An aspartate on a strand of the target, a bacterial nucleotidyltransferase domain-containing protein, marks this binding site, where a cluster of acidic side chains meets a hydrophobic stretch of helix. The binder is a nanobody, and both chains are numbered sequentially, without an antibody numbering scheme.

Target: MTPQTAIDTAVSQVVASSHPSRIIMFGSRAQGTETADSDLDILVIERHISSKVKEMVRLRQAVGNIGMAVDIMVASEKEVEEWGSLPGTALYWAIREGKVLYEAPH

Starting nanobody: EVQLVESGGGLVEAGGSLRLSCVASGLTSALKRMAWFRQVPGQEREFVSHINLGSGSTYYADSVKGRFTISRDNAKNAMYLQMNELKPDDTAVYYCAAGVAPRRTVDEARYYYFWGQGTQVTVSS

Co-folded model of the target and the binder:
């Protein structure tokens, strides 16, 4: 499985398992500095999240084994609005440096 | 959710020792990795040490290797940092951090999603 096919699979599984407004890839793979063994880092933005820990675990399970390590961060639209511009947070860097992989239609 | 609380900071003379603790509460069974970072005012948080909660594998910044030891007690949901041979340059606020998935790169603050409030360590000359 190629890295791009693995990334596409992860996006498809997240979309199938949730109602994301956006999925953003960040980290080395977004910056073009990755190796074959680099983590896949994705931020999944959803309208509402009741438990971030439970959602992160649930989505990681939904993605399954795609031949690379996957680390999933989740954020609500409200969190992105309130905290996405505060330097030094994981959310800030994911939004600033990331590449949008999926954006929900209007 | 997950909450992290650090303790054990204080004032110590150079060459001395301190032991920091971080106790996790809430959905702690989801945690897969924990780390210590430190911060001096006006600077970015600096990586200190990491532990994989499953395998027990550890990783250290070069500046602390051989002087600091990270460990865990899974029964108490706790992580510790034993700091020996302390130097004035070790003065900082020390933060506990955690993640819910194992990963290859563990030494950057942006990959940790849960943070404690910090505990001050001051090393006098």
């Amino acid at each position: 499985m190629t890295p791009q096919t693995a990334i596409d699979t992860a996006v498809s599984q997240v979309v199938a398992s949730s109602h994301p407004s956006r999925i953003i890839m960040f980290g080395s793979r977004a910056q073009g500095t990755e190796t074959a063994d680099s983590d896949l880092d994705i931020l999944v933005i959803e309208r509402h999240i009741s438990s971030k820990v439970k959602e992160m675990v649930r989505l990681r399970q939904a993605v399954g084994n795609i031949g690379m390590a996957v680390d999933i961060m989740v954020a609500s639209e409200k969190e992105v609005e309130e905290w996405g511009s505060l330097p030094g947070t994981a959310l800030y860097w994911a939004i600033r440096e990331g590449k949008v992989l999926y954006e929900a239609p209007h | 959710e997950v909450q992290l609380v650090e303790s054990g900071g204080g004032l110590v003379e150079a060459g001395g020792s301190l032991r920091l603790s971080c106790v996790a509460s809430g959905l702690t069974s989801a945690l897969k990795r924990m780390a210590w970072f430190r911060q001096v005012p006006g600077q970015e948080r600096e990586f200190v040490s990491h532990i994989n909660l499953g395998s027990g594998s550890t990783y250290y910044a070069d500046s602390v290797k051989g002087r600091f030891t990270i460990s865990r007690d899974n029964a108490k949901n706790a992580m510790y940092l034993q700091m020996n041979e302390l130097k004035p340059d070790d003065t900082a606020v020390y933060y506990c951090a955690a993640g819910v998935a194992p990963r290859r790169t563990v030494d950057e603050a942006r990959y940790y999603y849960f943070w404690g409030q910090g505990t001050q360590v001051t090393v006098s000359s």

That aspartate is D71. At the start it forms salt bridges with the binder's R33 in CDR1 and R103 in CDR3, and a hydrogen bond with the binder's Y113. CDR3 also reaches target D37, D39 and D41, while binder V2, L27, V100 and F114 cover the helix bearing target V53 and M56. All structures and outcomes here are computed predictions, untested by experiment. Each candidate is built from the best design so far, the incumbent, and compared with it.

What happens when CDR3 takes the swaps R103K, T105S, R110H and Y111S together?

Prediction: The modelled interaction gets much weaker. In the incumbent, R103 pairs with target D39, D41 and D71, R110 pairs with target E97, and Y111 rests against target F26 and D41. The candidate has no reliable placement. Disrupted charge pairing is a plausible cause, but no single swap can be blamed.

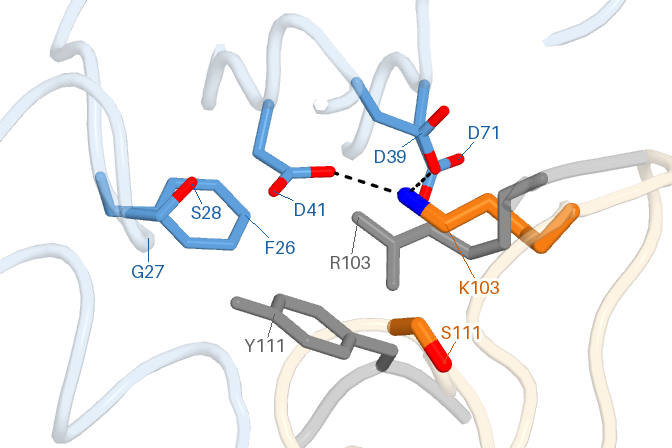
R103K and Y111S near target F26, D39, D41 and D71, with old side chains gray, new ones orange and target residues blue. In every panel, a dashed line is a polar contact in that particular model; only those that persist from model to model count as bonds in the text.

How does the combination of R104K, T105I, Y111F and Y113V fare?

Prediction: It underperforms in silico. K104 keeps the salt bridge to target D37, I105 keeps the backbone hydrogen bond to target D39, and F111 still lies against target F26 and D41. The small V113 retains target M56 and M73 but loses A90 and the hydrogen bond to D71, which may contribute to the decline.

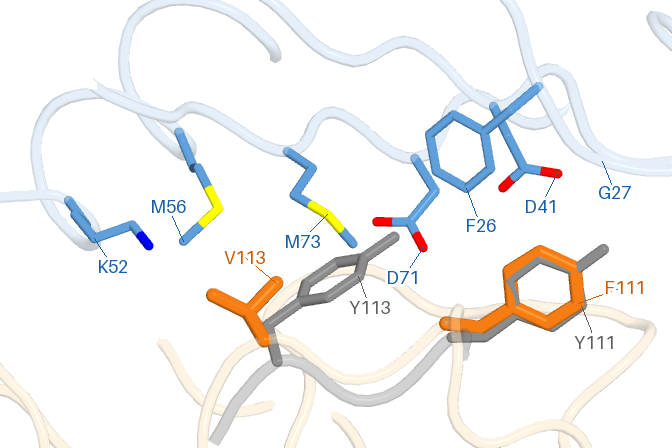
Y113V and Y111F with target F26, D41, M56, D71 and M73.

What does R104N do by itself?

Prediction: Predicted binding is far weaker. R104 lies along a target loop, forming a salt bridge with D37 and a backbone hydrogen bond with D39. The shorter, neutral asparagine cannot supply that bridge, and the nanobody no longer docks convincingly. In the starting sequence, at least, the arginine appears to help hold CDR3 in place.

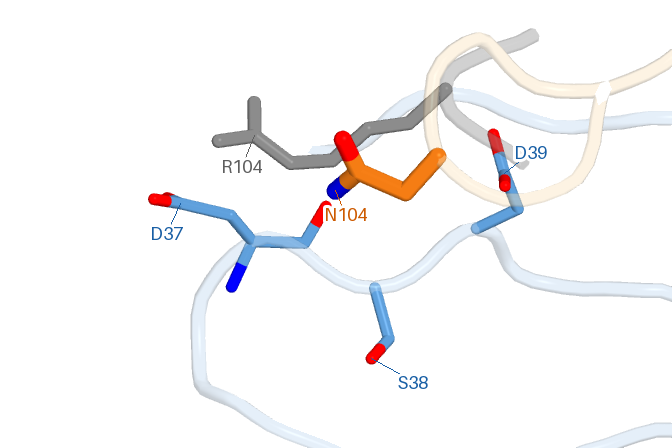
R104N laid onto the earlier design's pose, beside target D37, S38 and D39.

Suppose G54D in CDR2 is combined with R104N, Y111L and Y113H in CDR3. What follows?

Prediction: This candidate outperforms the starting design in silico and becomes the incumbent. Binder position 54 makes no lasting target contact before or after. N104 gives up the salt bridge but hydrogen-bonds to the backbone of target D37 and keeps the backbone bond to D39. L111 only grazes target D41 and D71, and H113 only grazes target M73. These sparser contacts do not explain the gain, though the result shows that N104 can be accommodated in a different setting.

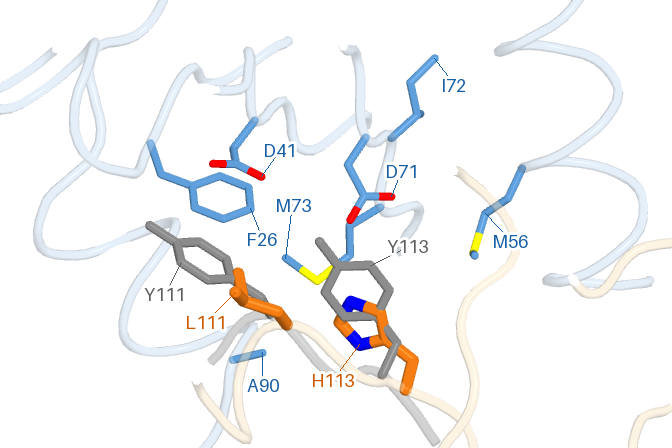
Y113H and Y111L among target F26, D41, M56, D71, M73 and A90.

With D54 and N104 retained, what is the effect of L111Y and H113Y?

Prediction: The predicted effect is strongly negative. Restoring the tyrosines in place of the lightly touching L111 and H113 leaves no dependable pose. As with R104N alone, N104 fares badly alongside both large rings. Perhaps smaller residues let CDR3 settle in a way that suits the asparagine, although the roles of positions 111 and 113 cannot be separated.

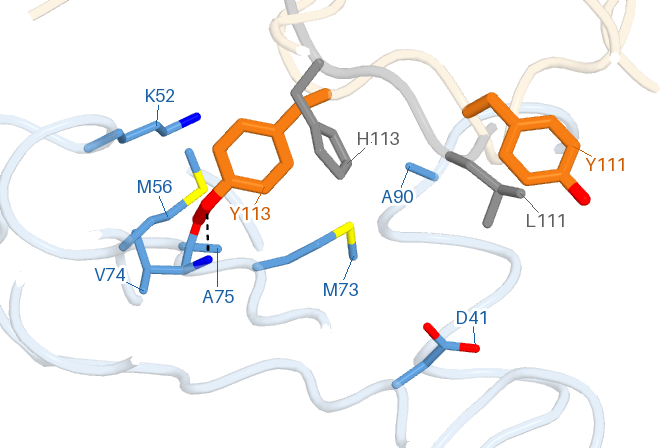
H113Y and L111Y near target D41, M56, M73 and A90.

How do the neighboring CDR3 swaps A101S and P102F affect the incumbent?

Prediction: The modelled interaction gets stronger, and both swaps are carried forward. S101 sits against target D71 as alanine did, now with a hydroxyl that may suit the acidic surroundings. F102 brushes target A69 and V70, where proline brushed only A69, and binder R110 loses its packing against target A90. Removing proline could also relax the loop, but neither swap is tested alone.

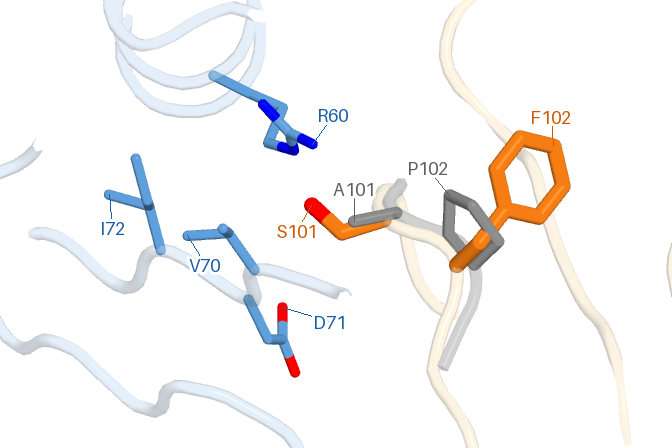
A101S and P102F beside target R60, V70, D71 and I72.

Where does a candidate with N104R, D107T, L111Y and H113Y land?

Prediction: Predicted binding is weaker. R104 leans on target D37 without regaining its salt bridge, and position 107 still has no stable partner. Y111 meets target F26 and D41, and Y113 meets target M56 and M73. Meanwhile binder S101 and R103 stop packing against target D71, although S101 gains a hydrogen bond to it. The added bulk may cost the loop its close fit around that aspartate.

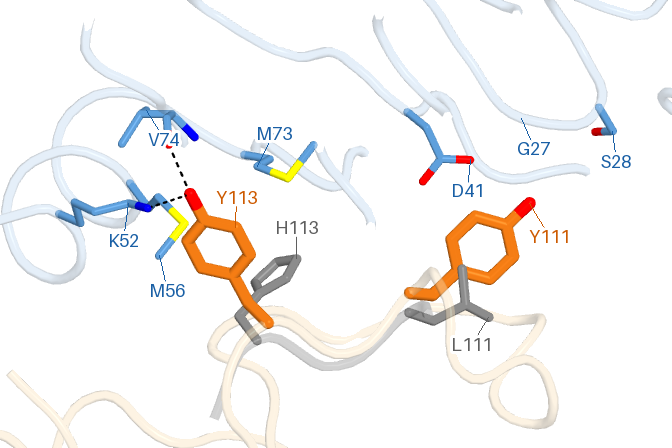
H113Y and L111Y with target G27, D41, M56 and M73.

What comes of pairing A30I in CDR1 with H113L in CDR3?

Prediction: The pair underperforms badly in silico. In the incumbent, A30 just reaches target V53 and V57, and H113 rests on target M73. More hydrophobic side chains might seem suited to such partners, yet no trustworthy complex emerges. Isoleucine may crowd the helix, or leucine may fit poorly where the flat histidine ring sat.

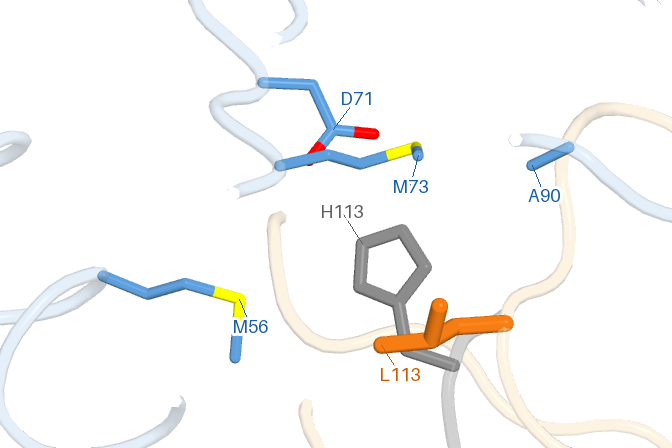
H113L near target M56, D71, M73 and A90.

How does the interface respond to R33K alone?

Prediction: The modelled interaction becomes far weaker. Binder R33 forms a salt bridge with target D71, and with lysine there the nanobody's position is uncertain. Since the charge is unchanged, the likely difference is arginine's longer reach and its flat guanidinium group, which is well shaped to hydrogen-bond with a carboxylate.

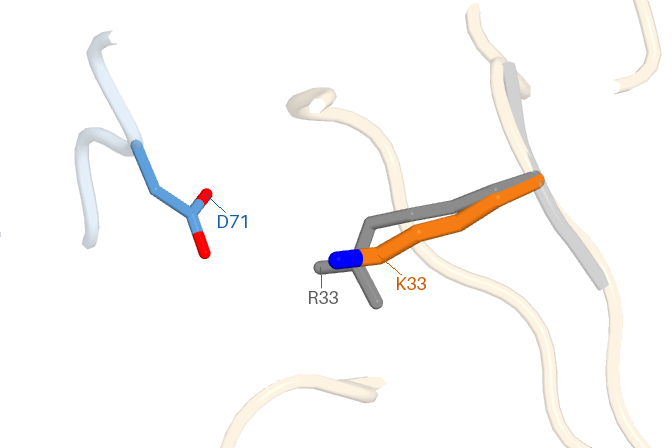
R33K laid onto the earlier design's pose, with target D71.

And if R33K is accompanied by R110A?

Prediction: Predicted binding is again much weaker, with no settled pose. Besides altering the partner of target D71, this candidate trims away the CDR3 side chain that lies against target W93 in the incumbent. R33K is already very damaging alone, so the cost of R110A remains unknown.

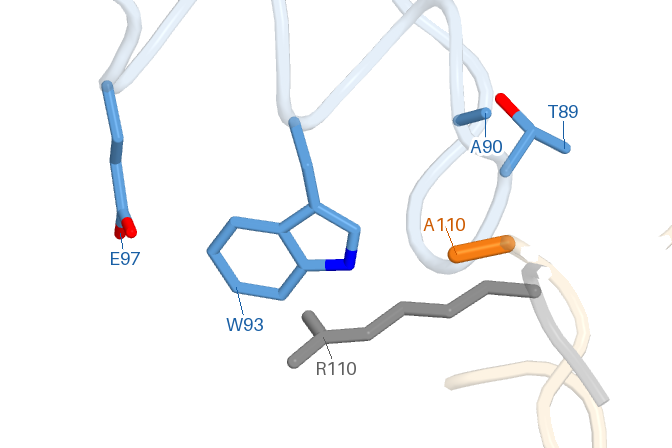
R110A with target T89, A90, W93 and E97.

What does N104Y bring to CDR3?

Prediction: Its predicted effect is negative. Y104 preserves the backbone hydrogen bond to target D39, which needs no particular side chain, but loses asparagine's hydrogen bond to the backbone of target D37. A compact amide seems to match this loop better than a bulky ring that gains no contact in return.

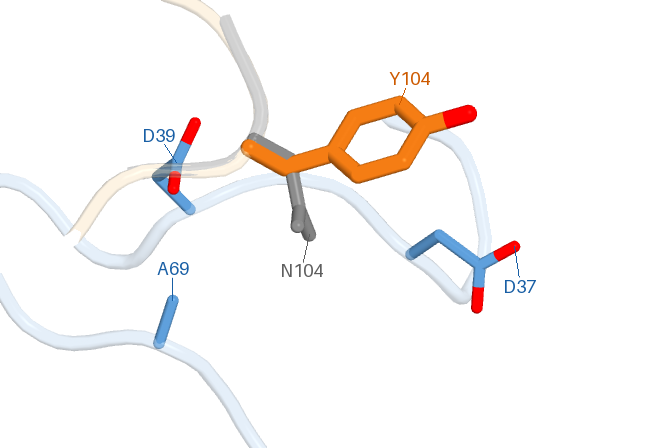
N104Y beside target D37, D39 and A69.

How do R33S, S101Y, F102A and T105V perform as a set?

Prediction: They fall far behind the incumbent in silico, and the binding geometry is unresolved. Serine cannot reproduce R33's salt bridge to target D71, and tyrosine may be too large where S101 nestles against the same aspartate. F102's light contacts and T105's backbone bond might also be disturbed, so the cause cannot be assigned.

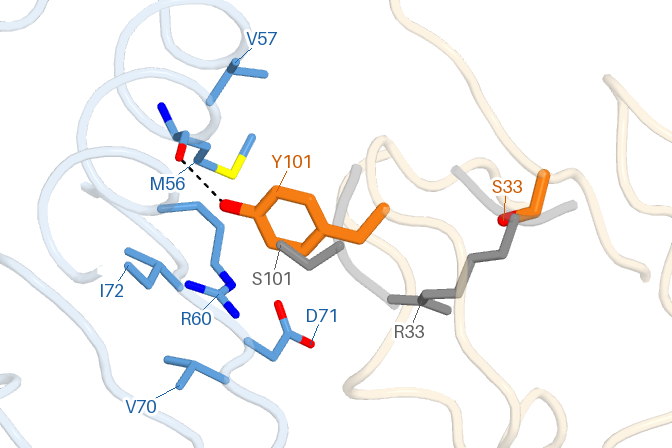
S101Y and R33S near target M56, V57, R60 and D71.

What is the outcome of the single swap R103H?

Prediction: Predicted binding weakens sharply. R103 packs against target D39 and D71 and forms salt bridges with these and with D41. Histidine is shorter and mostly uncharged at neutral pH, so it probably can neither span the acidic cluster nor offset its charge. No credible docking remains.

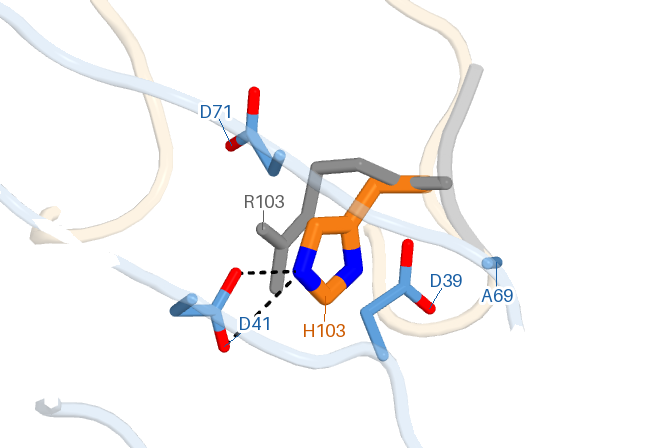
R103H among target D39, D41, A69 and D71.

What if L27G and R33Y in CDR1 join F102H and R103N in CDR3?

Prediction: The predicted effect is large and negative, and the complex is poorly defined. Glycine removes the side chain with which L27 covers target V53 and K54, while both arginines that pair with target D71 become neutral. Losing the arginines could suffice, judging by the single swaps, so little is learned about positions 27 and 102.

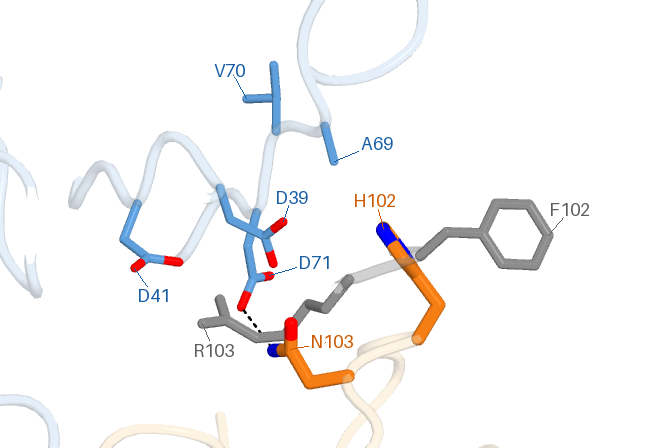
R103N and F102H with target D39, D41, A69, V70 and D71.

Which way does F114M, at the end of CDR3, move the design?

Prediction: Predicted binding is stronger, making this candidate the incumbent. F114 presses against target V53 and M56, whereas M114 only skims V53. The gain belongs to this swap, but the contacts do not account for it. One possibility is that flexible methionine lets the surrounding residues sit more comfortably on the helix than a rigid ring does.

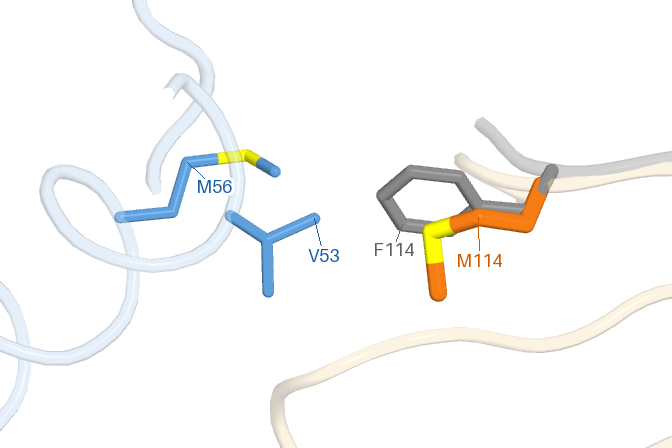
F114M beside target V53 and M56.

With M114 in place, what do R103N and R110L do?

Prediction: The modelled interaction gets much weaker, leaving no clear binding mode. R110 has only glancing contact with target A90 and E97 in this incumbent, while R103 is still engaged with target D39, D41 and D71. Neutralizing position 103 is therefore the likelier cause, although R110L may contribute.

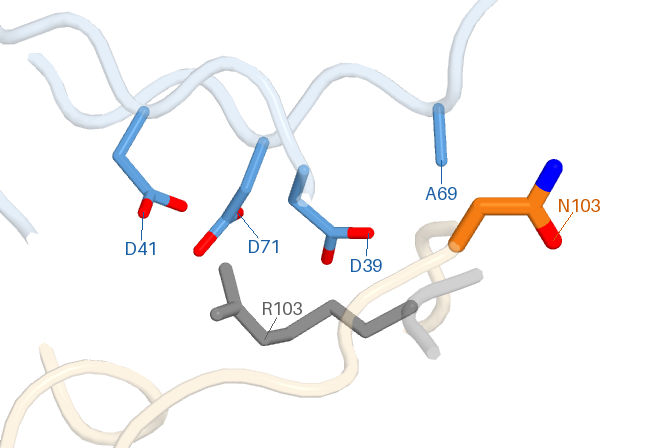
R103N near target D39, D41, A69 and D71.

How does a candidate carrying S101R, R103E, N104S and L111F compare?

Prediction: It underperforms by a wide margin in silico and cannot be placed with confidence. E103 would bring negative charge into the target's aspartate cluster, and a new arginine at 101 does not rescue the design. Repulsion is a reasonable inference, though shortening N104 and enlarging S101 and L111 near target D71 could also matter.

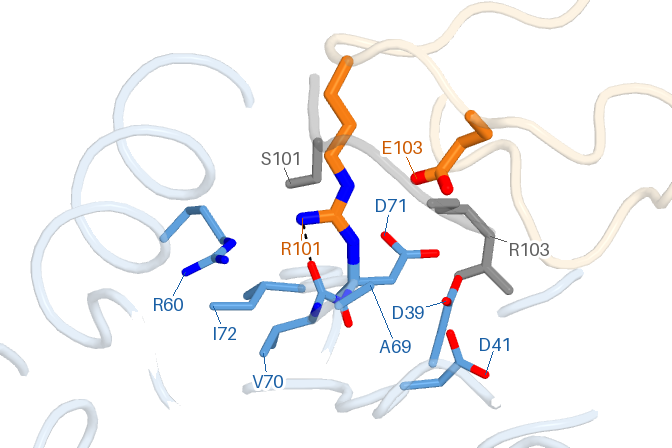
R103E and S101R with target D39, D41, R60 and D71.

The best design overall is the F114M candidate, which carries G54D, A101S, P102F, R104N, Y111L, Y113H and F114M. It far outperforms the starting nanobody in silico, and its interface is predicted with confidence.

Final nanobody: EVQLVESGGGLVEAGGSLRLSCVASGLTSALKRMAWFRQVPGQEREFVSHINLDSGSTYYADSVKGRFTISRDNAKNAMYLQMNELKPDDTAVYYCAAGVSFRNTVDEARLYHMWGQGTQVTVSS

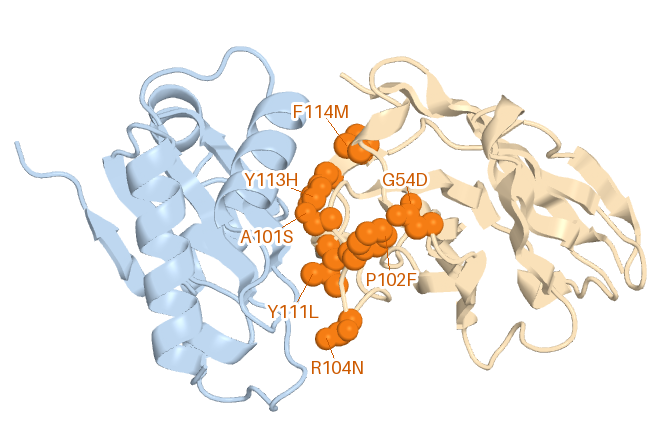
The whole final complex, with the target pale blue, the binder pale orange and side chains that differ from the start as orange spheres.

Above all, the predictions favor arginine at binder positions 33 and 103, the first paired with target D71 and the second with D39, D41 and D71. Along the target's D37 to D39 loop they favor hydrogen bonds from N104 and the backbone of T105, with N104 succeeding only alongside the smaller L111 and H113. Binder V2, L27 and V100 provide hydrophobic cover for the target helix from V53 to V57, though none is tested alone, and H113 ends up against target M56. Methionine is preferred to phenylalanine at 114, S101 and F102 are favored as a pair, and D54 has no demonstrated role in the binder.

The predictions argue against replacing either key arginine, even with lysine, against tyrosine at 104, and against restoring both tyrosines beside N104. At this site, well-placed positive charge and a comfortable loop fit appear to matter more than additional bulky contacts.